# Reading a designed interface: a two-helix binder against Transmembrane protein 256

The target is Transmembrane protein 256 from jawed vertebrates; the sequence below may be only one domain of it. The binder is a small protein of 67 residues, built around two helices that lie against the target. At each step, one or two binder residues were replaced in the best design so far, called the parent, and the variant was compared with that parent. Structures and outcomes alike were computed, not measured, so whether any of these designs really binds is unknown.

Target sequence: MAAVVFRRVAGLSGALAVGLGAYGAHGFRRSDRDEYLKELFETANKYHFLHSLALLGVPHCRKPLLAGSLLTSGMVMFCGALYYQAVTGDPVFTRAAPFGGTMLIVGWAAMAL

Starting design: NVVEVLLIIVQVAQGVAQEILVEAEEDDDPEDKEIAKILREILKYLDKIEIKLEAEQQKENLKKLLN

Co-folded model of the target and the binder:
């Protein structure tokens, strides 16, 4: 069950990352938003896509539920905070990004075990 | 509309987190119970983002209505 869940999540998340990347290049980058906010969107999209690919590998590791849950949770916190700030200009969730990053690090370490 | 796109992504993320939570709750393994706690916190985080994005959507709808 865990392997199937994370394969589905990786596929869905990856498709969303590609779609948001296309939007970023053609829509968001051309907006009148501050350059910093455009950079946040691109960083969020990069991490979103990279960790979607990481989730594709989760079914092959020794503890797929642990690794997959940490990577998914970290991705949601990190990318969610950056995407939100990029879109709204409001940094209210950006304080969660360091915690999300820590979860991603631990999730990658879990894949190595 | 970028706010609408992000709302859809948040809703998908809520569904994903819920599905993983169900998987973690299927056994009594202490590790899986800790994972379930993390996922419950992630769902709370997503709920907060959703509420804020819905407020942004309402603000944009009102702006369009008044113009």

The target site is mostly helical and greasy. One stretch runs through the target's V5, F6, V9, L12 and L16, and a second through L65, S69, T72, S73, V76 and M77. At one end sit aromatic residues: Y23, F28, Y83, Y84 and F93. Charge is sparse, with the target's R8 and D90 the main examples.

In the starting design, binder helix 1 set V2, L6, I9, V12, V16 and I20 against this surface. Helix 2 added I35, I42, Y45, L46, I49 and L53. Around them, the binder's E19 formed a salt bridge with the target's R8, and its E31 formed one with the target's K63.

## Step 1: L to A at position 39

The substitution in binder helix 2 was L to A at position 39. It was far inferior by the score, and the starting design remained the parent. L39 had only brushed the target's S69 and S73, yet with A39 the binder could no longer be placed on the target with confidence. Lost target contact hardly accounts for so large a drop. Perhaps the bulky, greasy L mattered more to the binder's own packing, which the much smaller A would weaken.

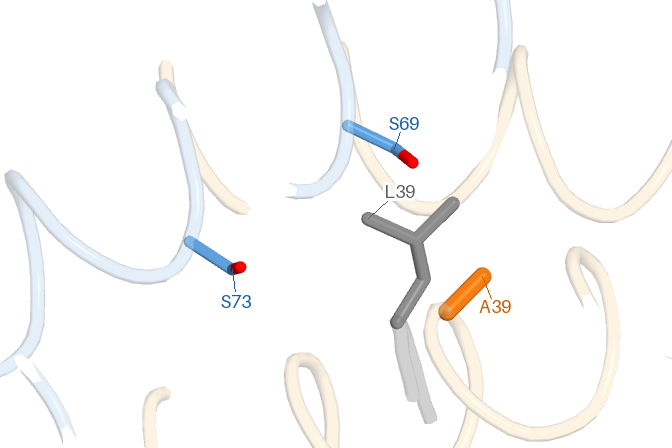
L to A at position 39, with the old side chain in gray, the new one in orange and the target's S69 and S73 in blue. Here and below, any dashes link polar atoms that lie close in one sampled model; the description keeps to bonds found in a majority of the models.

## Step 2: D to E at position 32

Position 32, near the start of binder helix 2, went from D to E. The variant scored far below the parent, which stayed in place. D32 had made only a glancing contact with the target's L65, and the variant gave no trustworthy placement from which to read new contacts. Both side chains are acidic, and E is simply one carbon longer. The contacts do not explain why that mattered so much.

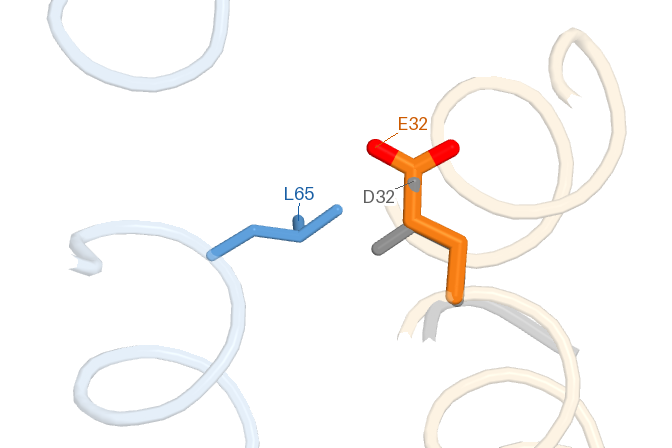
D to E at position 32, shown with the target's L65.

## Step 3: I to L at position 20

On binder helix 1, I was exchanged for L at position 20. By the score this was far inferior, so the parent was unchanged. I20 had packed against the target's F6 and T72, but the predicted placement of the variant was too uncertain to trust. I and L are equally greasy and equal in size, differing only in where the side chain branches. Shape may therefore be what this position is sensitive to.

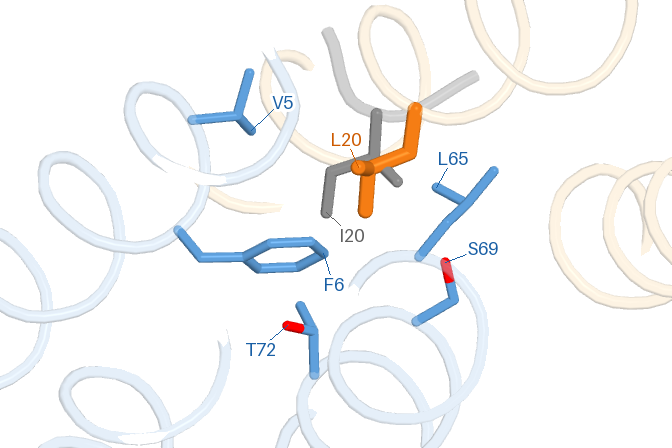
I to L at position 20, shown with the target's V5, F6, L65, S69 and T72.

## Step 4: E to D at position 31

E became D at position 31, at the start of binder helix 2. The result was far inferior by the score, and the parent held. In the parent, E31 formed a salt bridge with the target's K63 and also lay against L66. No reliable pose emerged for the variant. D keeps the negative charge but is shorter, so it may not have reached K63 as well.

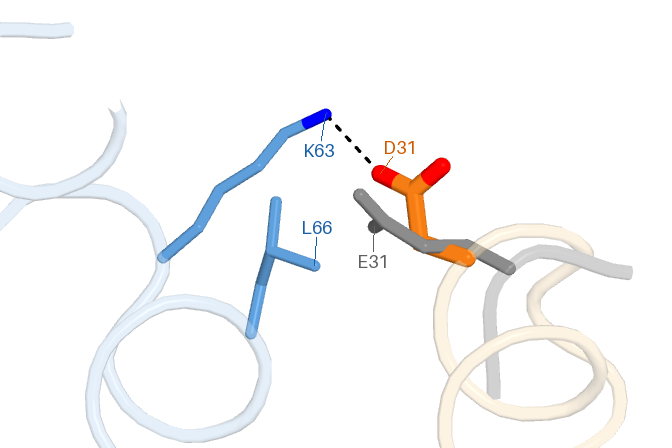
E to D at position 31, shown with the target's K63 and L66.

## Step 5: E to D at position 23

The same exchange, E to D, was made at position 23, toward the end of binder helix 1. Once more the variant was far inferior by the score and was set aside. E23 had rested against the target's M1, while the variant's position on the target could not be predicted with confidence. The shorter side chain may have given up some of that contact, though losing one neighbor seems a thin explanation for so large an effect.

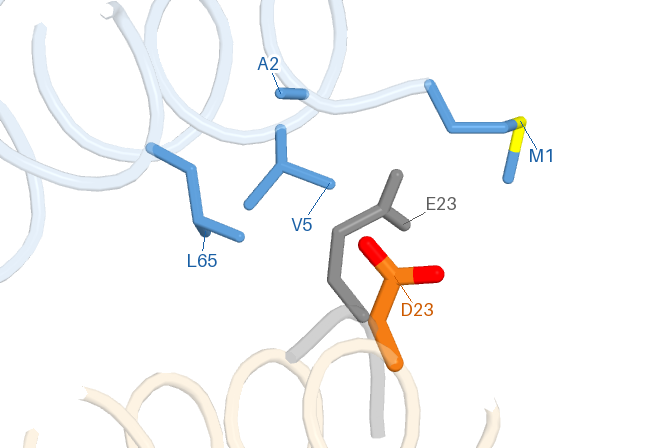
E to D at position 23, with the variant laid onto the earlier design's pose, shown with the target's M1, A2, V5 and L65.

## Step 6: V to A at position 2

At position 2, near the start of binder helix 1, V gave way to A. The variant was superior by the score and became the new parent. V2 had packed on the target's Y23 and V87. A2 kept both contacts, added F28, and its backbone formed a hydrogen bond to Y23. The smaller side chain may have let the helix sit closer to these aromatic rings.

Nearby, the binder's V3 now met the target's V87, and its V5 met Y23. Farther along, the binder's V12 lost L12, V16 exchanged V9 for L12, and E19 lost V5.

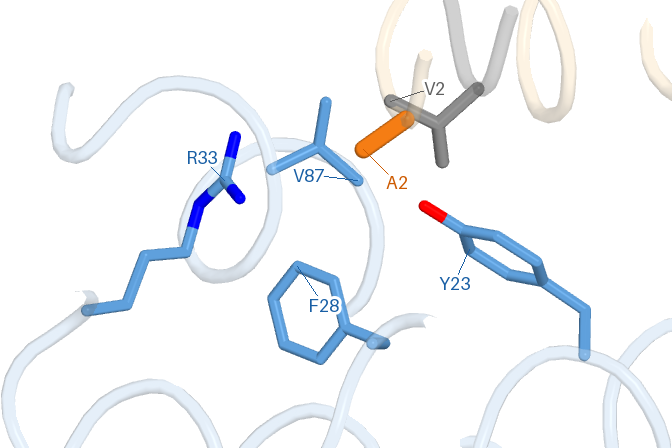
V to A at position 2, shown with the target's Y23, F28, R33 and V87.

## Step 7: V to M at position 16

V was replaced by M at position 16, midway along binder helix 1. This substitution was superior by the score, and the design carrying both A2 and M16 became the parent. V16 had touched only the target's L12, whereas M16 packed on R8, V9 and L12. M is longer and still greasy, which probably helped it span more of this surface. The binder's V12 also regained contact with the target's L12, and its E19 again formed a salt bridge with R8.

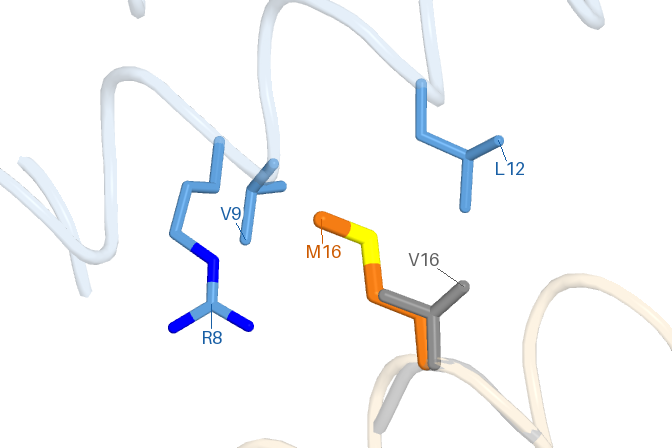
V to M at position 16, shown with the target's R8, V9 and L12.

## Step 8: I to V at position 35 and L to Q at position 53

Two substitutions in binder helix 2 were made together: I to V at position 35 and L to Q at position 53. The pair was inferior by the score, so the parent was kept. I35 had packed on the target's M1, A2 and V5, but V35 met only L66. L53 had packed on the target's Y84, which Q53 scarcely reached.

The whole binder also shifted, and its own A2 lost the target's Y23 and F28. Q is polar, so it may suit the greasy face of Y84 less well, but the pairing leaves the blame undivided.

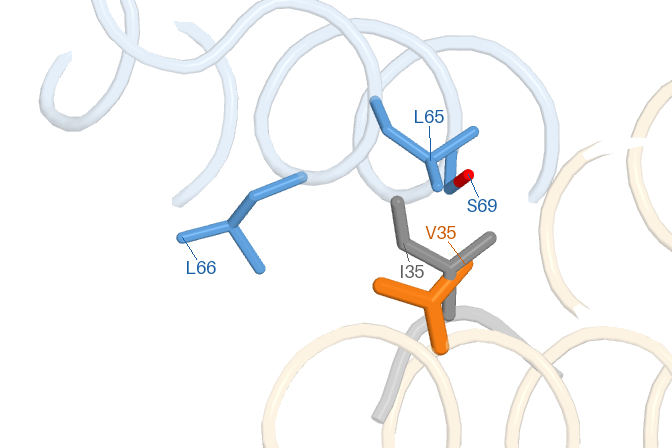
I to V at position 35, with the old binder laid onto the new pose, shown with the target's L65, L66 and S69.

## Step 9: M to E at position 16

Position 16 was changed again, this time from M to E. The variant came out level with the parent by the score, and the parent was retained. M16 had packed on the target's R8, V9 and L12, while E16 kept only L12. Elsewhere, the side chain of the binder's E31 gained a hydrogen bond to the backbone of the target's A2. That gain may have offset the lost greasy contact, but the contacts alone cannot settle it.

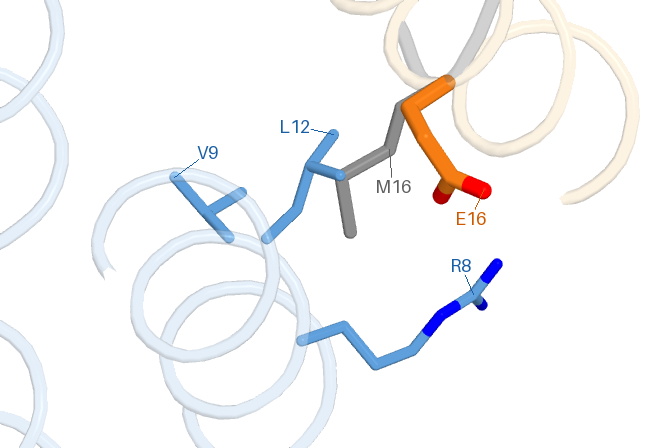
M to E at position 16, shown with the target's R8, V9 and L12.

## Step 10: I to F at position 35

Here a larger, aromatic side chain was tried at position 35, with F in place of I. It was far inferior by the score, leaving the parent as it was. F35 did find neighbors, packing on the target's V5, F6 and L65 instead of M1, A2 and V5. But the binder's I20 lost the target's V5, and its E31 lost the target's A2. The bulk of F may have pushed neighboring parts of the binder out of place.

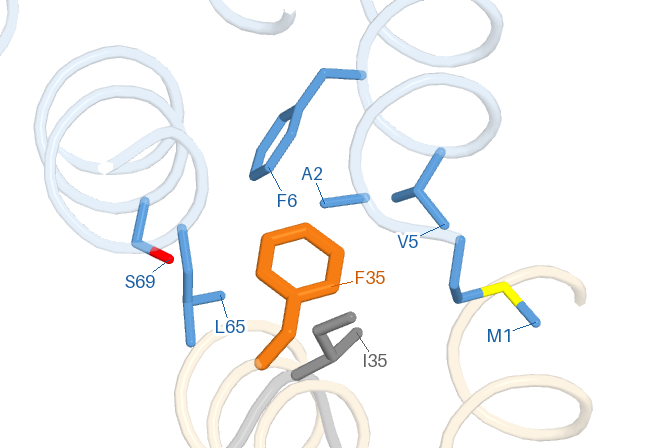
I to F at position 35, shown with the target's M1, A2, V5, F6, L65 and S69.

## Step 11: L to K at position 6 and L to G at position 53

This step paired L to K at position 6, on binder helix 1, with L to G at position 53, on helix 2. Together they were far inferior by the score, and the parent stood. L6 had packed on the target's Y83 and V87, and L53 on Y84; the variant had no dependable pose at all. K brings a charge to a greasy spot, and G removes the side chain entirely. Either could have done the harm, and this test cannot say which.

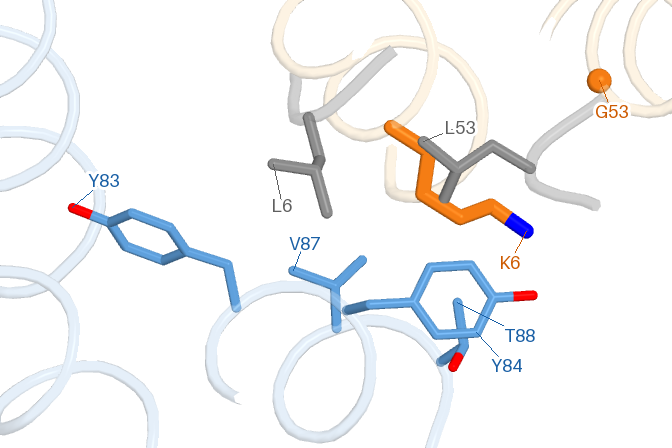
L to K at position 6 and L to G at position 53, shown with the target's Y83, Y84, V87 and T88.

## Step 12: L to M at position 46 and L to P at position 53

Again two residues of binder helix 2 changed at once: L to M at position 46 and L to P at position 53. The outcome was far inferior by the score, so nothing was carried forward. L46 had packed on the target's V76 and L53 on Y84, but neither replacement held a lasting contact with the target. The binder shifted as well, and its A2 lost the target's Y23 and F28. P commonly disrupts helices, which makes it a likely contributor, though the pair was never separated.

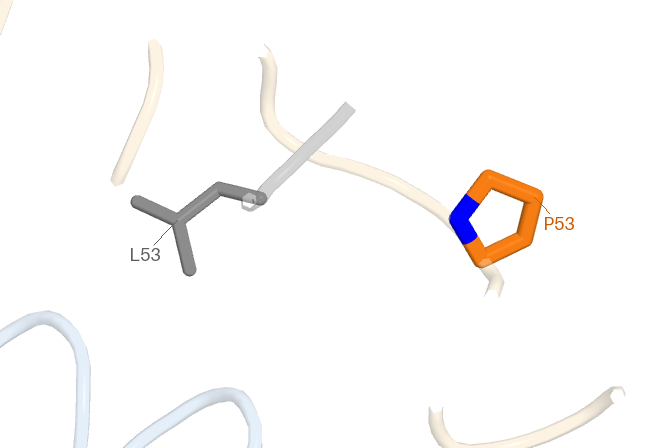
L to P at position 53, with the old binder laid onto the new pose; no target residue is close enough to be drawn.

## Step 13: I to A at position 35 and I to M at position 49

The substitutions were I to A at position 35 and I to M at position 49, both in binder helix 2. The pair was superior by the score, and it joined A2 and M16 in a new parent. A35 packed on the target's V5 and F6, where I35 had met M1, A2 and V5. M49 kept the target's G80 and F93 and added Y84, perhaps because M is longer than I.

The side chain of the binder's D29 gained a hydrogen bond to the backbone of the target's M1, and the binder's I20 reached R8 and V9. There were losses too, including the salt bridge between the binder's E19 and the target's R8. How much each substitution contributed is unknown.

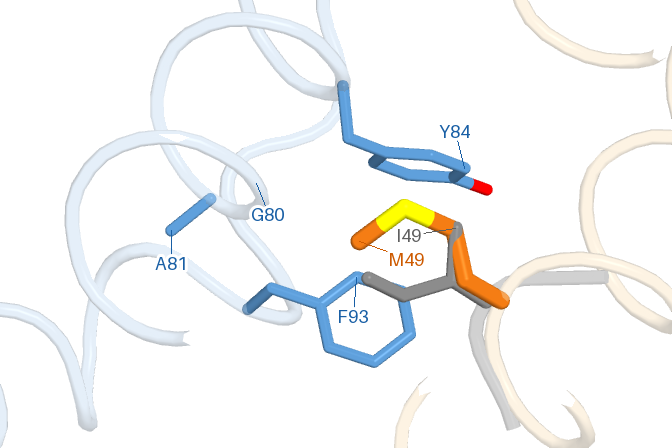
I to M at position 49, shown with the target's G80, A81, Y84 and F93.

## Step 14: V to I at position 12 and K to S at position 48

V to I at position 12, on binder helix 1, was combined with K to S at position 48, on helix 2. By the score the variant was neither superior nor inferior, and the parent stayed. I12 packed on the target's L16 just as V12 had. K48 had packed on the target's F93, which the shorter S48 hardly met. The weakened contact with F93 carried no visible cost, at least in this combination.

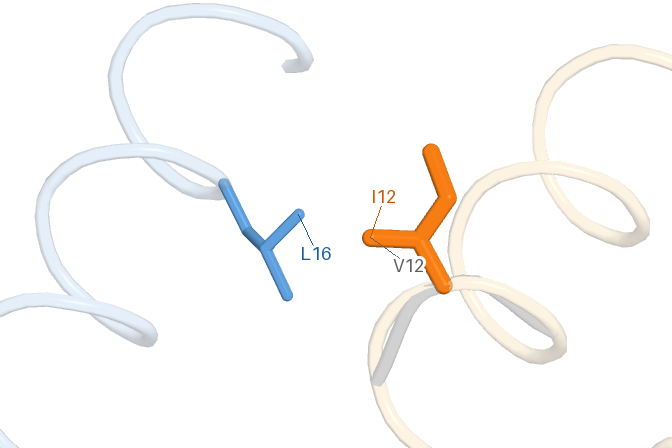
V to I at position 12, shown with the target's L16.

## Step 15: Y to F at position 45

In the middle of binder helix 2, Y was swapped for F at position 45. The two designs were on a par by the score, so the parent was not replaced. The side chain of Y45 had made a hydrogen bond to the backbone of the target's M77, and its ring had packed on V76, M77 and F93. F45 has no hydroxyl group, so that bond was gone, but its ring still met M77 and F93. The binder shifted slightly, trading some contacts for others. The shared aromatic ring may be what matters most here.

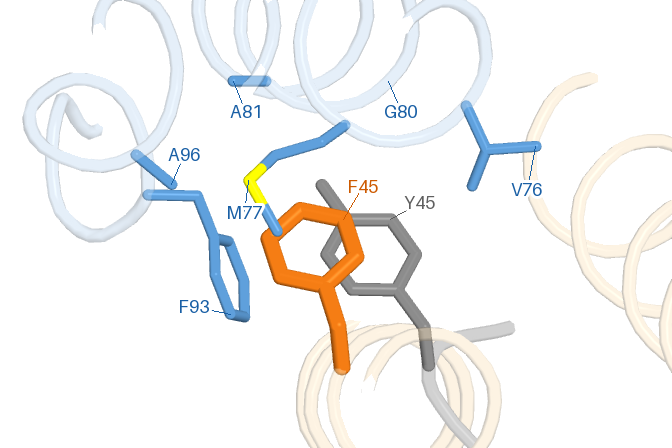
Y to F at position 45, shown with the target's V76, M77, G80, A81, F93 and A96.

## Step 16: E to K at position 56

Charge was reversed at position 56, late in binder helix 2, by putting K in place of E. The variant matched the parent by the score, and the parent carried on. E56 had packed on the target's T88 while sitting near D90, which is also negative. K56 kept T88 and formed a salt bridge with D90. That looks like better chemistry, yet it brought no predicted gain, possibly because the site's edge counts for little.

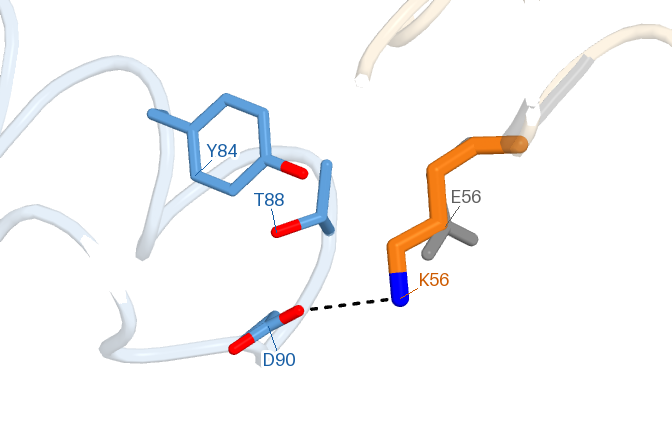
E to K at position 56, shown with the target's Y84, T88 and D90.

## Step 17: I to W at position 20

Position 20 was revisited, with I now changed to W. The variant was far inferior by the score, and the parent survived. W20 touched more of the target than I20 had: V5, F6, V9, G68, S69 and T72, against only R8 and V9. However, the binder shifted, and the side chains of its D29 and D32 lost their hydrogen bonds to the backbone of the target's M1. W is far bulkier than I, and making room for it may have cost those bonds.

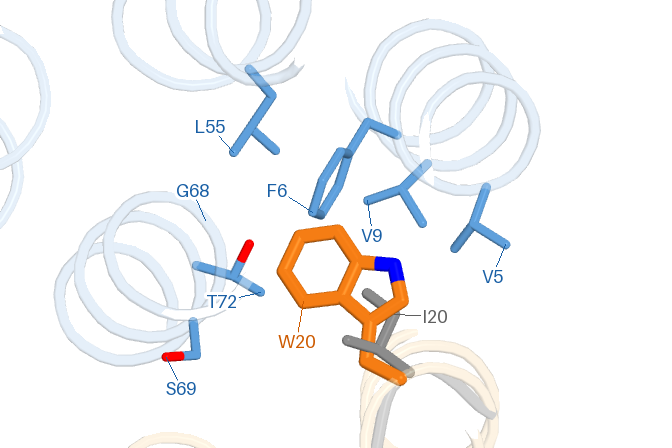
I to W at position 20, with the old binder laid onto the new pose, shown with the target's V5, F6, V9, L55, G68, S69 and T72.

## Step 18: N to S at position 1

At the binder's first residue, in the loop before helix 1, N was changed to S. The score put the variant level with the parent, which was kept. N1 had barely met the target's Y23, and S1 did no more. Swapping one small polar residue for another at so slight a contact would be expected to change little.

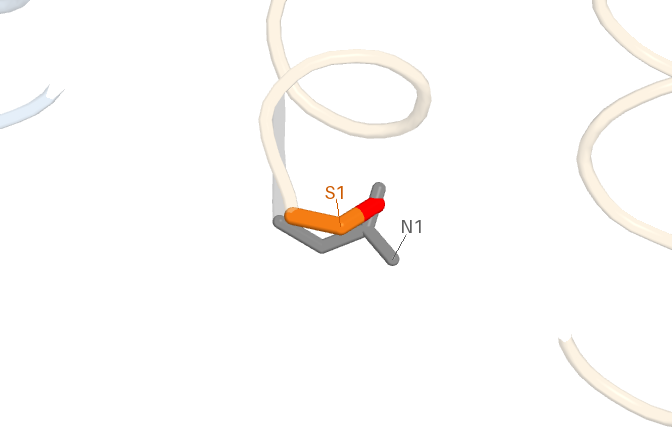
N to S at position 1; no target residue is close enough to be drawn.

## The best design

The best design was the parent set at step 13. It differs from the starting design by four substitutions: V to A at position 2, V to M at position 16, I to A at position 35 and I to M at position 49. It was far superior to the start by the score, and its interface was predicted with confidence.

Final design: NAVEVLLIIVQVAQGMAQEILVEAEEDDDPEDKEAAKILREILKYLDKMEIKLEAEQQKENLKKLLN

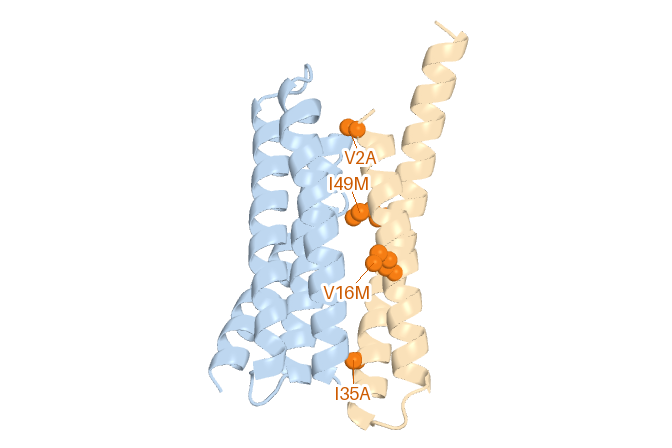
The whole final complex, with the target in pale blue, the binder in pale orange and the side chains that differ from the start as orange spheres.

## What this target wants from a binder

The predictions favor two greasy helices fitted closely to the target, with side chains sized to each spot. Binder position 2, beside the target's Y23, F28 and V87, favors a small residue: A beat V in a direct test. At position 16, M beat V, but E then equaled M, so this spot is not strictly greasy.

Position 20 favors I, since both L and W were far inferior. Position 35 seems to favor a small side chain near the target's V5 and F6. F failed there alone, while A succeeded only alongside M at position 49, so credit for that gain remains shared. M49 itself lies well against the target's G80, Y84 and F93.

Position 45 calls for an aromatic ring over the target's M77 and F93, and either Y or F will do. L is the cautious choice at position 53, near the target's Y84: Q, G and P all accompanied inferior results, though always with a second substitution. The same caution covers L6 and L46, each changed only once and in a pair.

The acidic residues deserve care. Shortening E23 or E31, or lengthening D32, was far inferior in the starting design, even though the charge was kept. In the final model, E23 forms a salt bridge with the target's R8, and the side chains of D29 and D32 hydrogen-bond to the backbone at the start of the target chain. L39 also merits protection despite its slight contact with the target.

There is more freedom at positions 1 and 56, and apparently at 12 and 48, which were changed together without effect. What the predictions advise against is oversized aromatics at positions 20 and 35, and judging a substitution by its number of contacts alone: W20 touched more of the target and still scored far worse.